Substitutions in a nanobody designed against a PqqD family protein

The target is a PqqD family protein from Chloroflexota, possibly a single domain of it.

Target sequence: MITPNPPQTYFCPPHIRWAYDAACILVVNEQTRQAHMLVAEEAAIWDWLMLGYSYAQLIQFIAASSDLPTVQAENHLRQQLQTWQESGLLQKVAHHG

Starting nanobody, numbered sequentially like the target: QVQLVESGGGLVQAGGSLRLSCAASGLTSSDNIMGWFRQAPGKEREFVAAINWNGKAAYADSVKGRFTISRDNSKNTQYLQMNSLKPEDTAVYYCAANTGPYKYWIPRMQYWGQGTQVTVSS

All structures here, and all judgments of whether a change strengthens, weakens or preserves binding, come from computation rather than measurement.

1. The first candidate substitutes N52Y in CDR2 and I106T in CDR3, and predicted binding is greatly reduced. In the starting nanobody, N52 hydrogen-bonds to target D67 and the backbone of A64, while I106 rests against target F61. Tyrosine may be too large for the first site and threonine too polar for the second, but the candidate cannot be placed reliably on the target. The start remains the parent sequence.

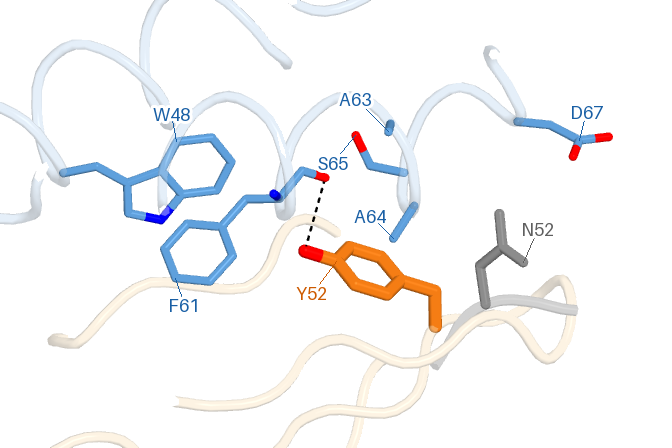
The N52Y site near target A64, S65 and D67, with the old side chain gray, the new one orange and target residues blue. The close-ups each come from a single predicted structure, whose polar contacts are dashed; the text goes by what most predictions agree on, which may be fewer bonds.

2. With Y102F and K103R in CDR3, predicted binding is essentially unchanged. F102 lies against target A23 as the tyrosine did, suggesting that the hydroxyl contributes little. K103 only grazes target S65, whereas R103 hydrogen-bonds to its backbone. The added bond brings the pair no evident advantage, and neither substitution is kept.

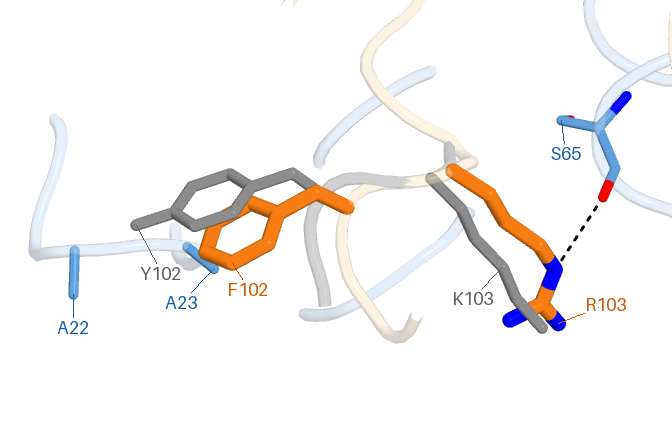
Y102F and K103R with target A22, A23 and S65.

3. Combining A58L in CDR2 with R108Y in CDR3 sharply reduces predicted binding. In the parent sequence, A58 sits against Q60 and F61 of a target helix, and R108 forms a salt bridge with target D47. Leucine could crowd the helix, and tyrosine cannot supply the positive charge. No dependable model of the complex emerges to distinguish these possibilities.

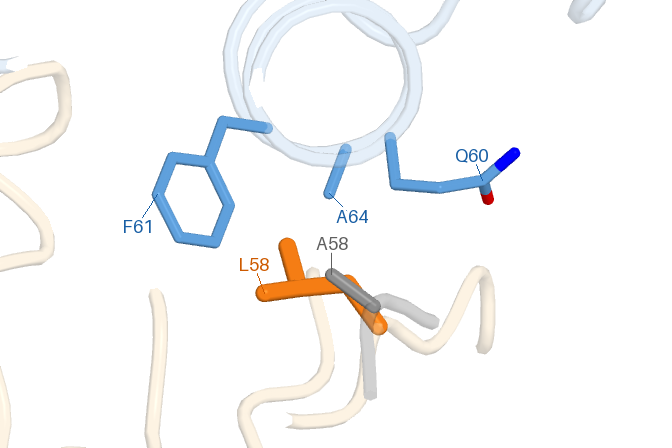
A58L with target Q60, F61 and A64.

4. N52L and Y102I come next, and predicted binding is much reduced, leaving the binder's position uncertain. Leucine is close to asparagine in size but lacks the amide that bonds to target A64 and D67. Both replacements of N52 so far are consistent with a need for that small polar group, although here the loss of the Y102 ring beside target A23 could also contribute.

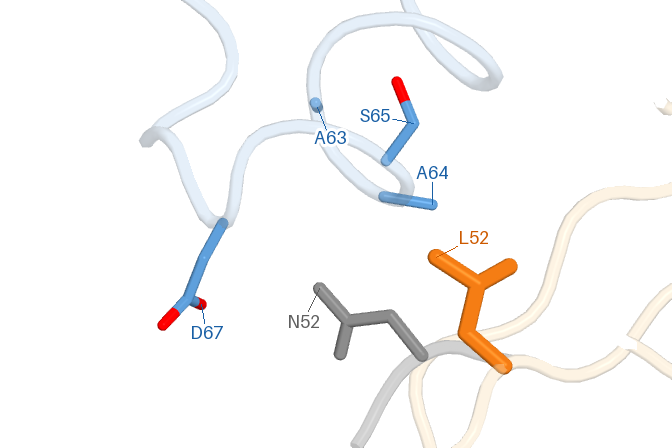
N52L with target A63, A64, S65 and D67.

5. The single CDR3 substitution W105D leaves predicted binding about level. Tryptophan spreads across target Y20, A23, I25, A43 and D47. Aspartate instead touches A44 and D47 and hydrogen-bonds to target W48, while binder R108 gains a bond to the backbone of target A22. These gains may offset the lost nonpolar surface and the like charge near D47. The parent sequence is retained.

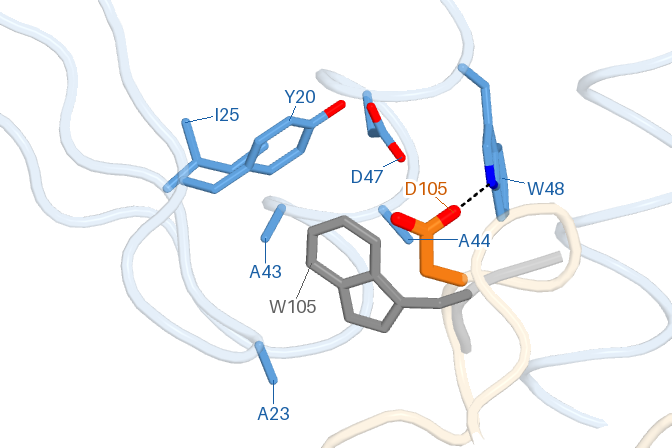
W105D among target Y20, A23, I25, A43, A44, D47 and W48.

6. Predicted binding is reduced when I106L and R108L are introduced together in CDR3. I106 contacts target F61 and bonds through its backbone to target W48, but L106 merely brushes W48. L108 gives up the salt bridge to target D47 and finds no stable partner. Binder P107 also loses contact with target Y53, so the loop appears to loosen, though either substitution could be responsible.

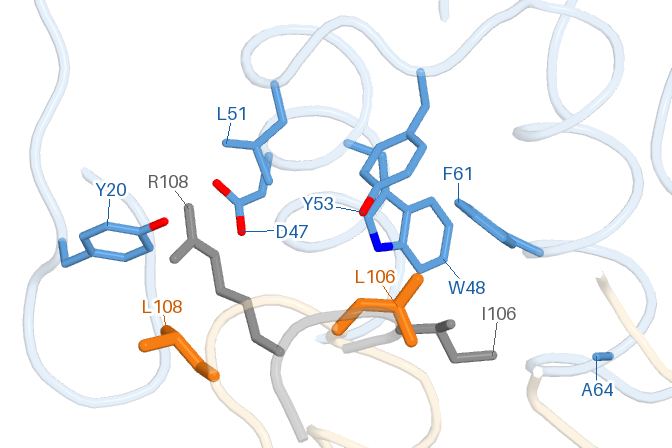
I106L and R108L with target Y20, D47, W48 and F61.

7. P107M, alone in CDR3, improves predicted binding. Proline reaches only target Y53, whereas methionine lies against W48, L51, Y53 and F61. Its long, flexible, nonpolar side chain probably fills a largely aromatic patch that the compact proline ring leaves uncovered. The neighboring binder residue I106 also settles against W48. This candidate becomes the parent sequence.

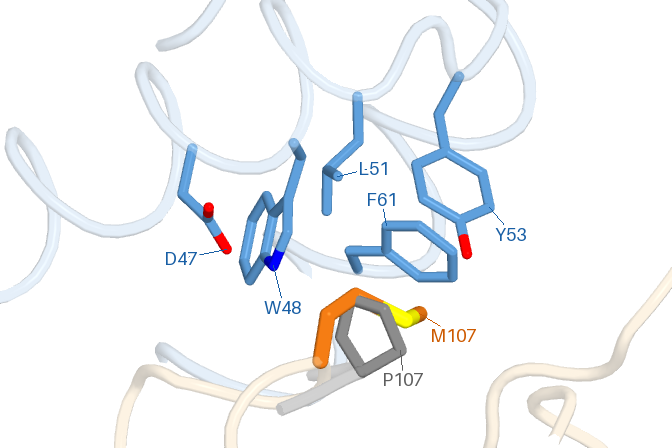
P107M with target W48, L51, Y53 and F61.

8. Adding N54R in CDR2 and W105D in CDR3 gives improved predicted binding. R54 replaces a hydrogen bond to target D67 with a salt bridge, joining binder K56 at that acidic side chain. D105 again trades the broad tryptophan contact for a hydrogen bond to target W48, and binder R108 again bonds to the backbone of target A22. The earlier neutrality of W105D points toward the arginine, but the parent sequence differed then and N54R is not tested alone. Both substitutions are carried forward.

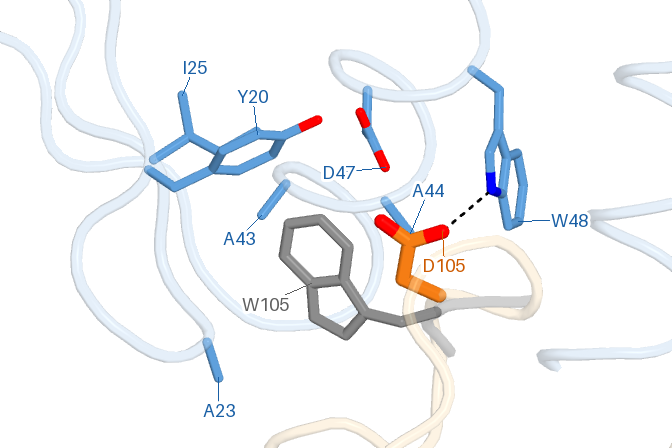
W105D with target Y20, A23, A44, D47 and W48.

9. For Y104M with D105R, both in CDR3, predicted binding is strongly reduced. M104 keeps contact with target E41 but leaves A40 for S65 and S66. R105 touches only target A23, abandoning the hydrogen bond to W48. Binder R108 regains its salt bridge with target D47 while losing its bond to A22. Relieving the like-charge contact at D47 is evidently not enough, perhaps because the loop fits less well.

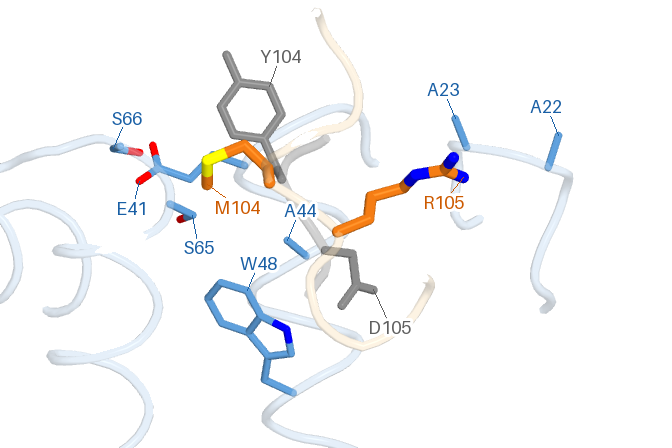
Y104M and D105R with target A23, E41, W48, S65 and S66.

10. The CDR3 pair D105Y and M107Q reduces predicted binding. Y105 contacts target A43, A44 and D47 and bonds to the backbone of A23, but the bond to W48 disappears. Q107 hydrogen-bonds to target Y53 yet no longer touches F61. Since tryptophan serves as well as aspartate at 105 in candidate 5, a polar amide in the nonpolar patch at 107 is a plausible, unproven cause.

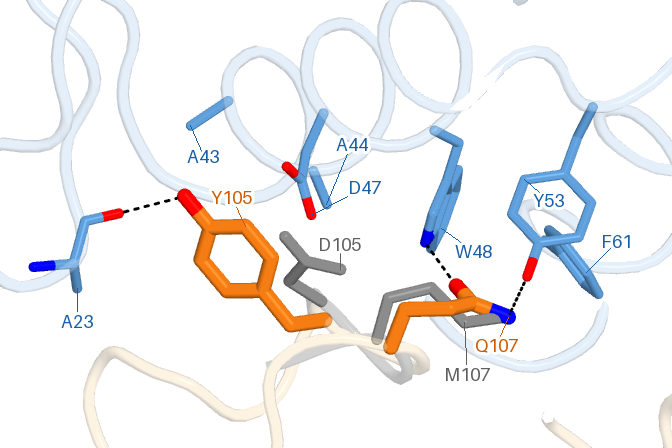
D105Y and M107Q with target A23, D47, W48, Y53 and F61.

11. A57T and Y59F in CDR2 leave predicted binding effectively unchanged. Alanine and threonine alike only skim target Q60 and A64. Binder residue 59 hydrogen-bonds to Q60 through its backbone, so removing the tyrosine hydroxyl preserves the interaction. Neither substitution is adopted.

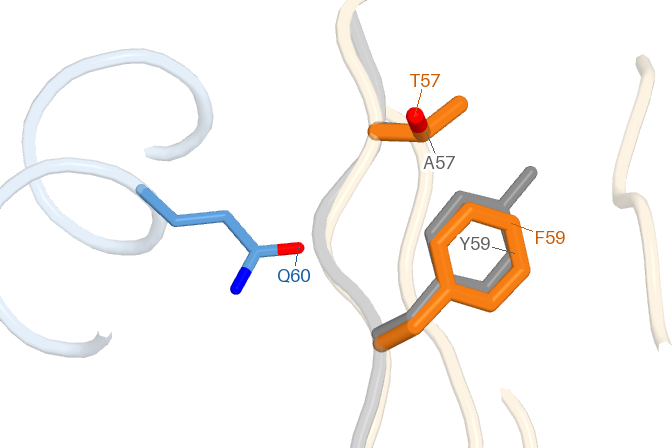
A57T and Y59F beside target Q60.

12. With S29F in CDR1 and Y102E in CDR3, predicted binding is improved. Neither serine nor phenylalanine at 29 makes lasting contact with the target. E102 keeps the tyrosine's contact with target A23 but loses A22. Elsewhere, binder Y104 regains target S65 and binder R108 moves off target D47. These small shifts do not explain the gain or assign it to either substitution. Both enter the parent sequence.

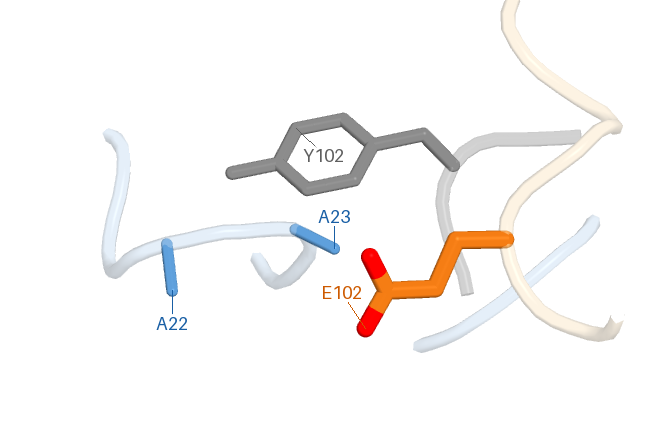
Y102E beside target A22 and A23.

13. R108Y, now made alone in CDR3, reduces predicted binding substantially. In this parent sequence the arginine lies against target Y20 and hydrogen-bonds to the backbone of A22. Tyrosine contacts target D47 instead, the binder shifts on the target, and binder E102 loses A23. The long reach and hydrogen-bond donors of arginine appear to hold the loop in place even without its original salt bridge.

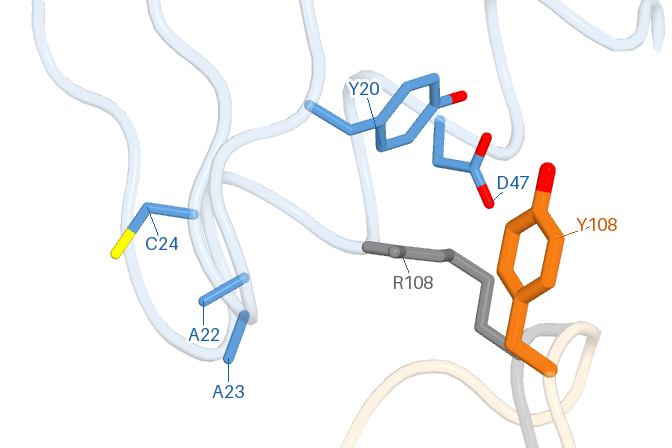
R108Y with target Y20, A22, A23 and D47.

14. The lone CDR1 substitution I33Y leaves predicted binding much reduced. I33 rests against target S65, which tyrosine hardly reaches despite its greater size. Binder N52 also loses its close fit against target A64, and binder Y104 loses S65. The ring probably disturbs a tight junction where all three binder loops meet the end of a target helix.

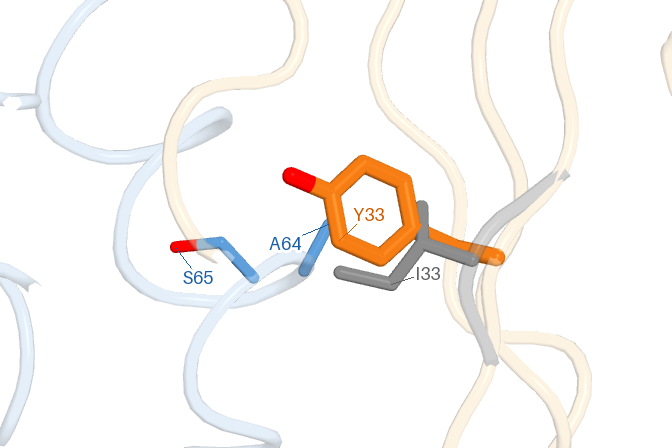
I33Y beside target A64 and S65.

15. Predicted binding is severely reduced by Y104N with M107W in CDR3, and no trustworthy placement is found. Asparagine has much less surface than the tyrosine that covers target A40, E41 and S65. Tryptophan is nonpolar, but may be too broad and rigid for the space methionine occupies among target W48, L51, Y53 and F61. Their separate effects are unknown.

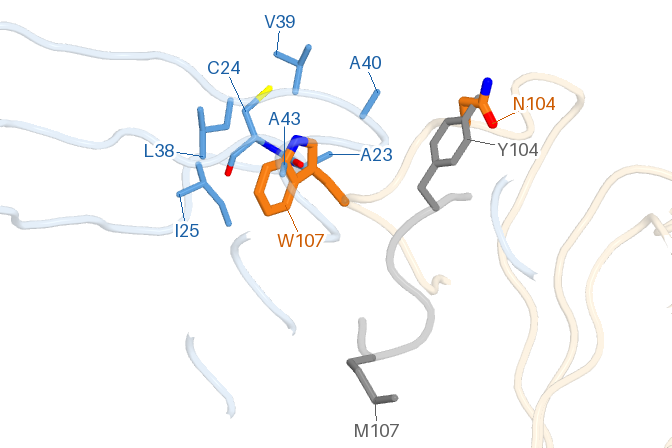
Y104N and M107W laid onto the parent sequence's pose, with target residues including A23, I25, A40 and A43.

16. K56F and A58Y place aromatic rings in CDR2, and predicted binding is again greatly reduced. Phenylalanine cannot reproduce the salt bridge between K56 and target D67. Tyrosine, like leucine in candidate 3, adds bulk where alanine fits against target Q60 and F61. Lost charge and crowding are both reasonable inferences, but the modelled complex is too uncertain to confirm either.

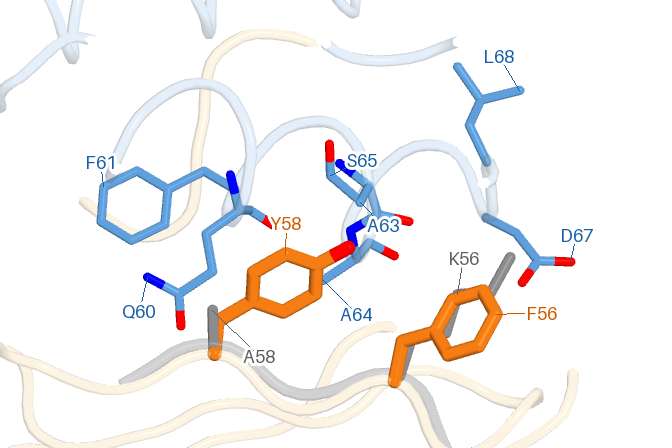
K56F and A58Y laid onto the parent sequence's pose, with target Q60, F61, D67 and L68.

17. Pairing Y104L with D105T in CDR3 leaves predicted binding far weaker, with no well-defined binding arrangement. Leucine removes the ring that spans target A40, E41 and S65, and the shorter, branched threonine may not reproduce the aspartate's bond to target W48. Every replacement of Y104 accompanies a large loss, which suggests that the ring matters, though each comes with a second substitution.

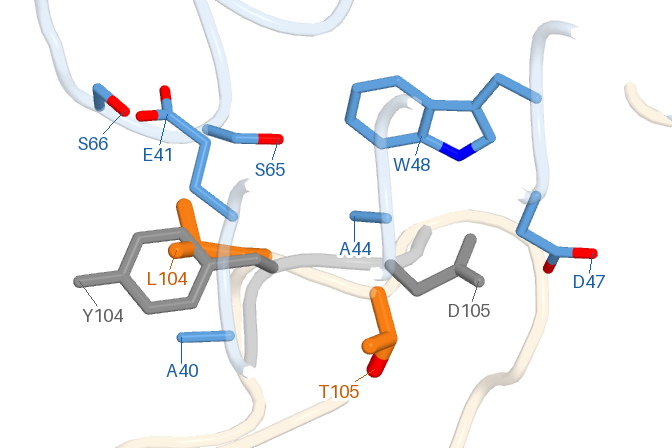
Y104L and D105T with target A40, E41, D47, W48 and S65.

The best design is candidate 12, carrying S29F, N54R, Y102E, W105D and P107M. Its predicted binding is greatly improved over the start, and its interface is modelled with confidence.

Final sequence: QVQLVESGGGLVQAGGSLRLSCAASGLTFSDNIMGWFRQAPGKEREFVAAINWRGKAAYADSVKGRFTISRDNSKNTQYLQMNSLKPEDTAVYYCAANTGPEKYDIMRMQYWGQGTQVTVSS

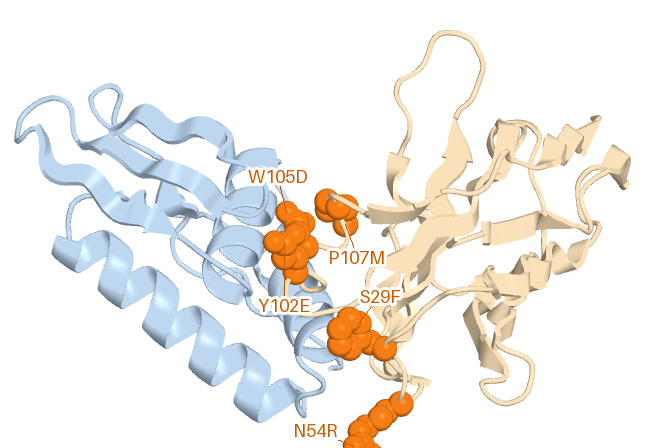
The final complex, with the target pale blue, the binder pale orange and side chains that differ from the start as orange spheres.

The predictions favor a binder that covers the target's nonpolar patch of W48, L51, Y53 and F61. A flexible methionine at binder position 107 gives the clearest individual gain, with I106 and framework F47 alongside it. Around target D67, they favor the positive side chains R54 and K56, the small amide of N52, and packing by binder W53. Arginine at 108 is preferred for reaching target Y20 and the A22 backbone, isoleucine at 33 for meeting S65, and, less certainly, tyrosine at 104 for covering A40 and E41.

Binder position 105 accommodates either tryptophan or an aspartate bonded to target W48, so charge alone is a poor guide near target D47. Position 102 accepts aromatic or acidic side chains, and 57, 59 and 103 tolerate the conservative changes tried. The firmest things to avoid are tyrosine at 33 and at 108. On the weaker evidence of paired substitutions, the predictions also disfavor bulk at 58, loss of the amide at 52 or the charge at 56, nonaromatic residues at 104, replacement of I106, and glutamine or tryptophan at 107.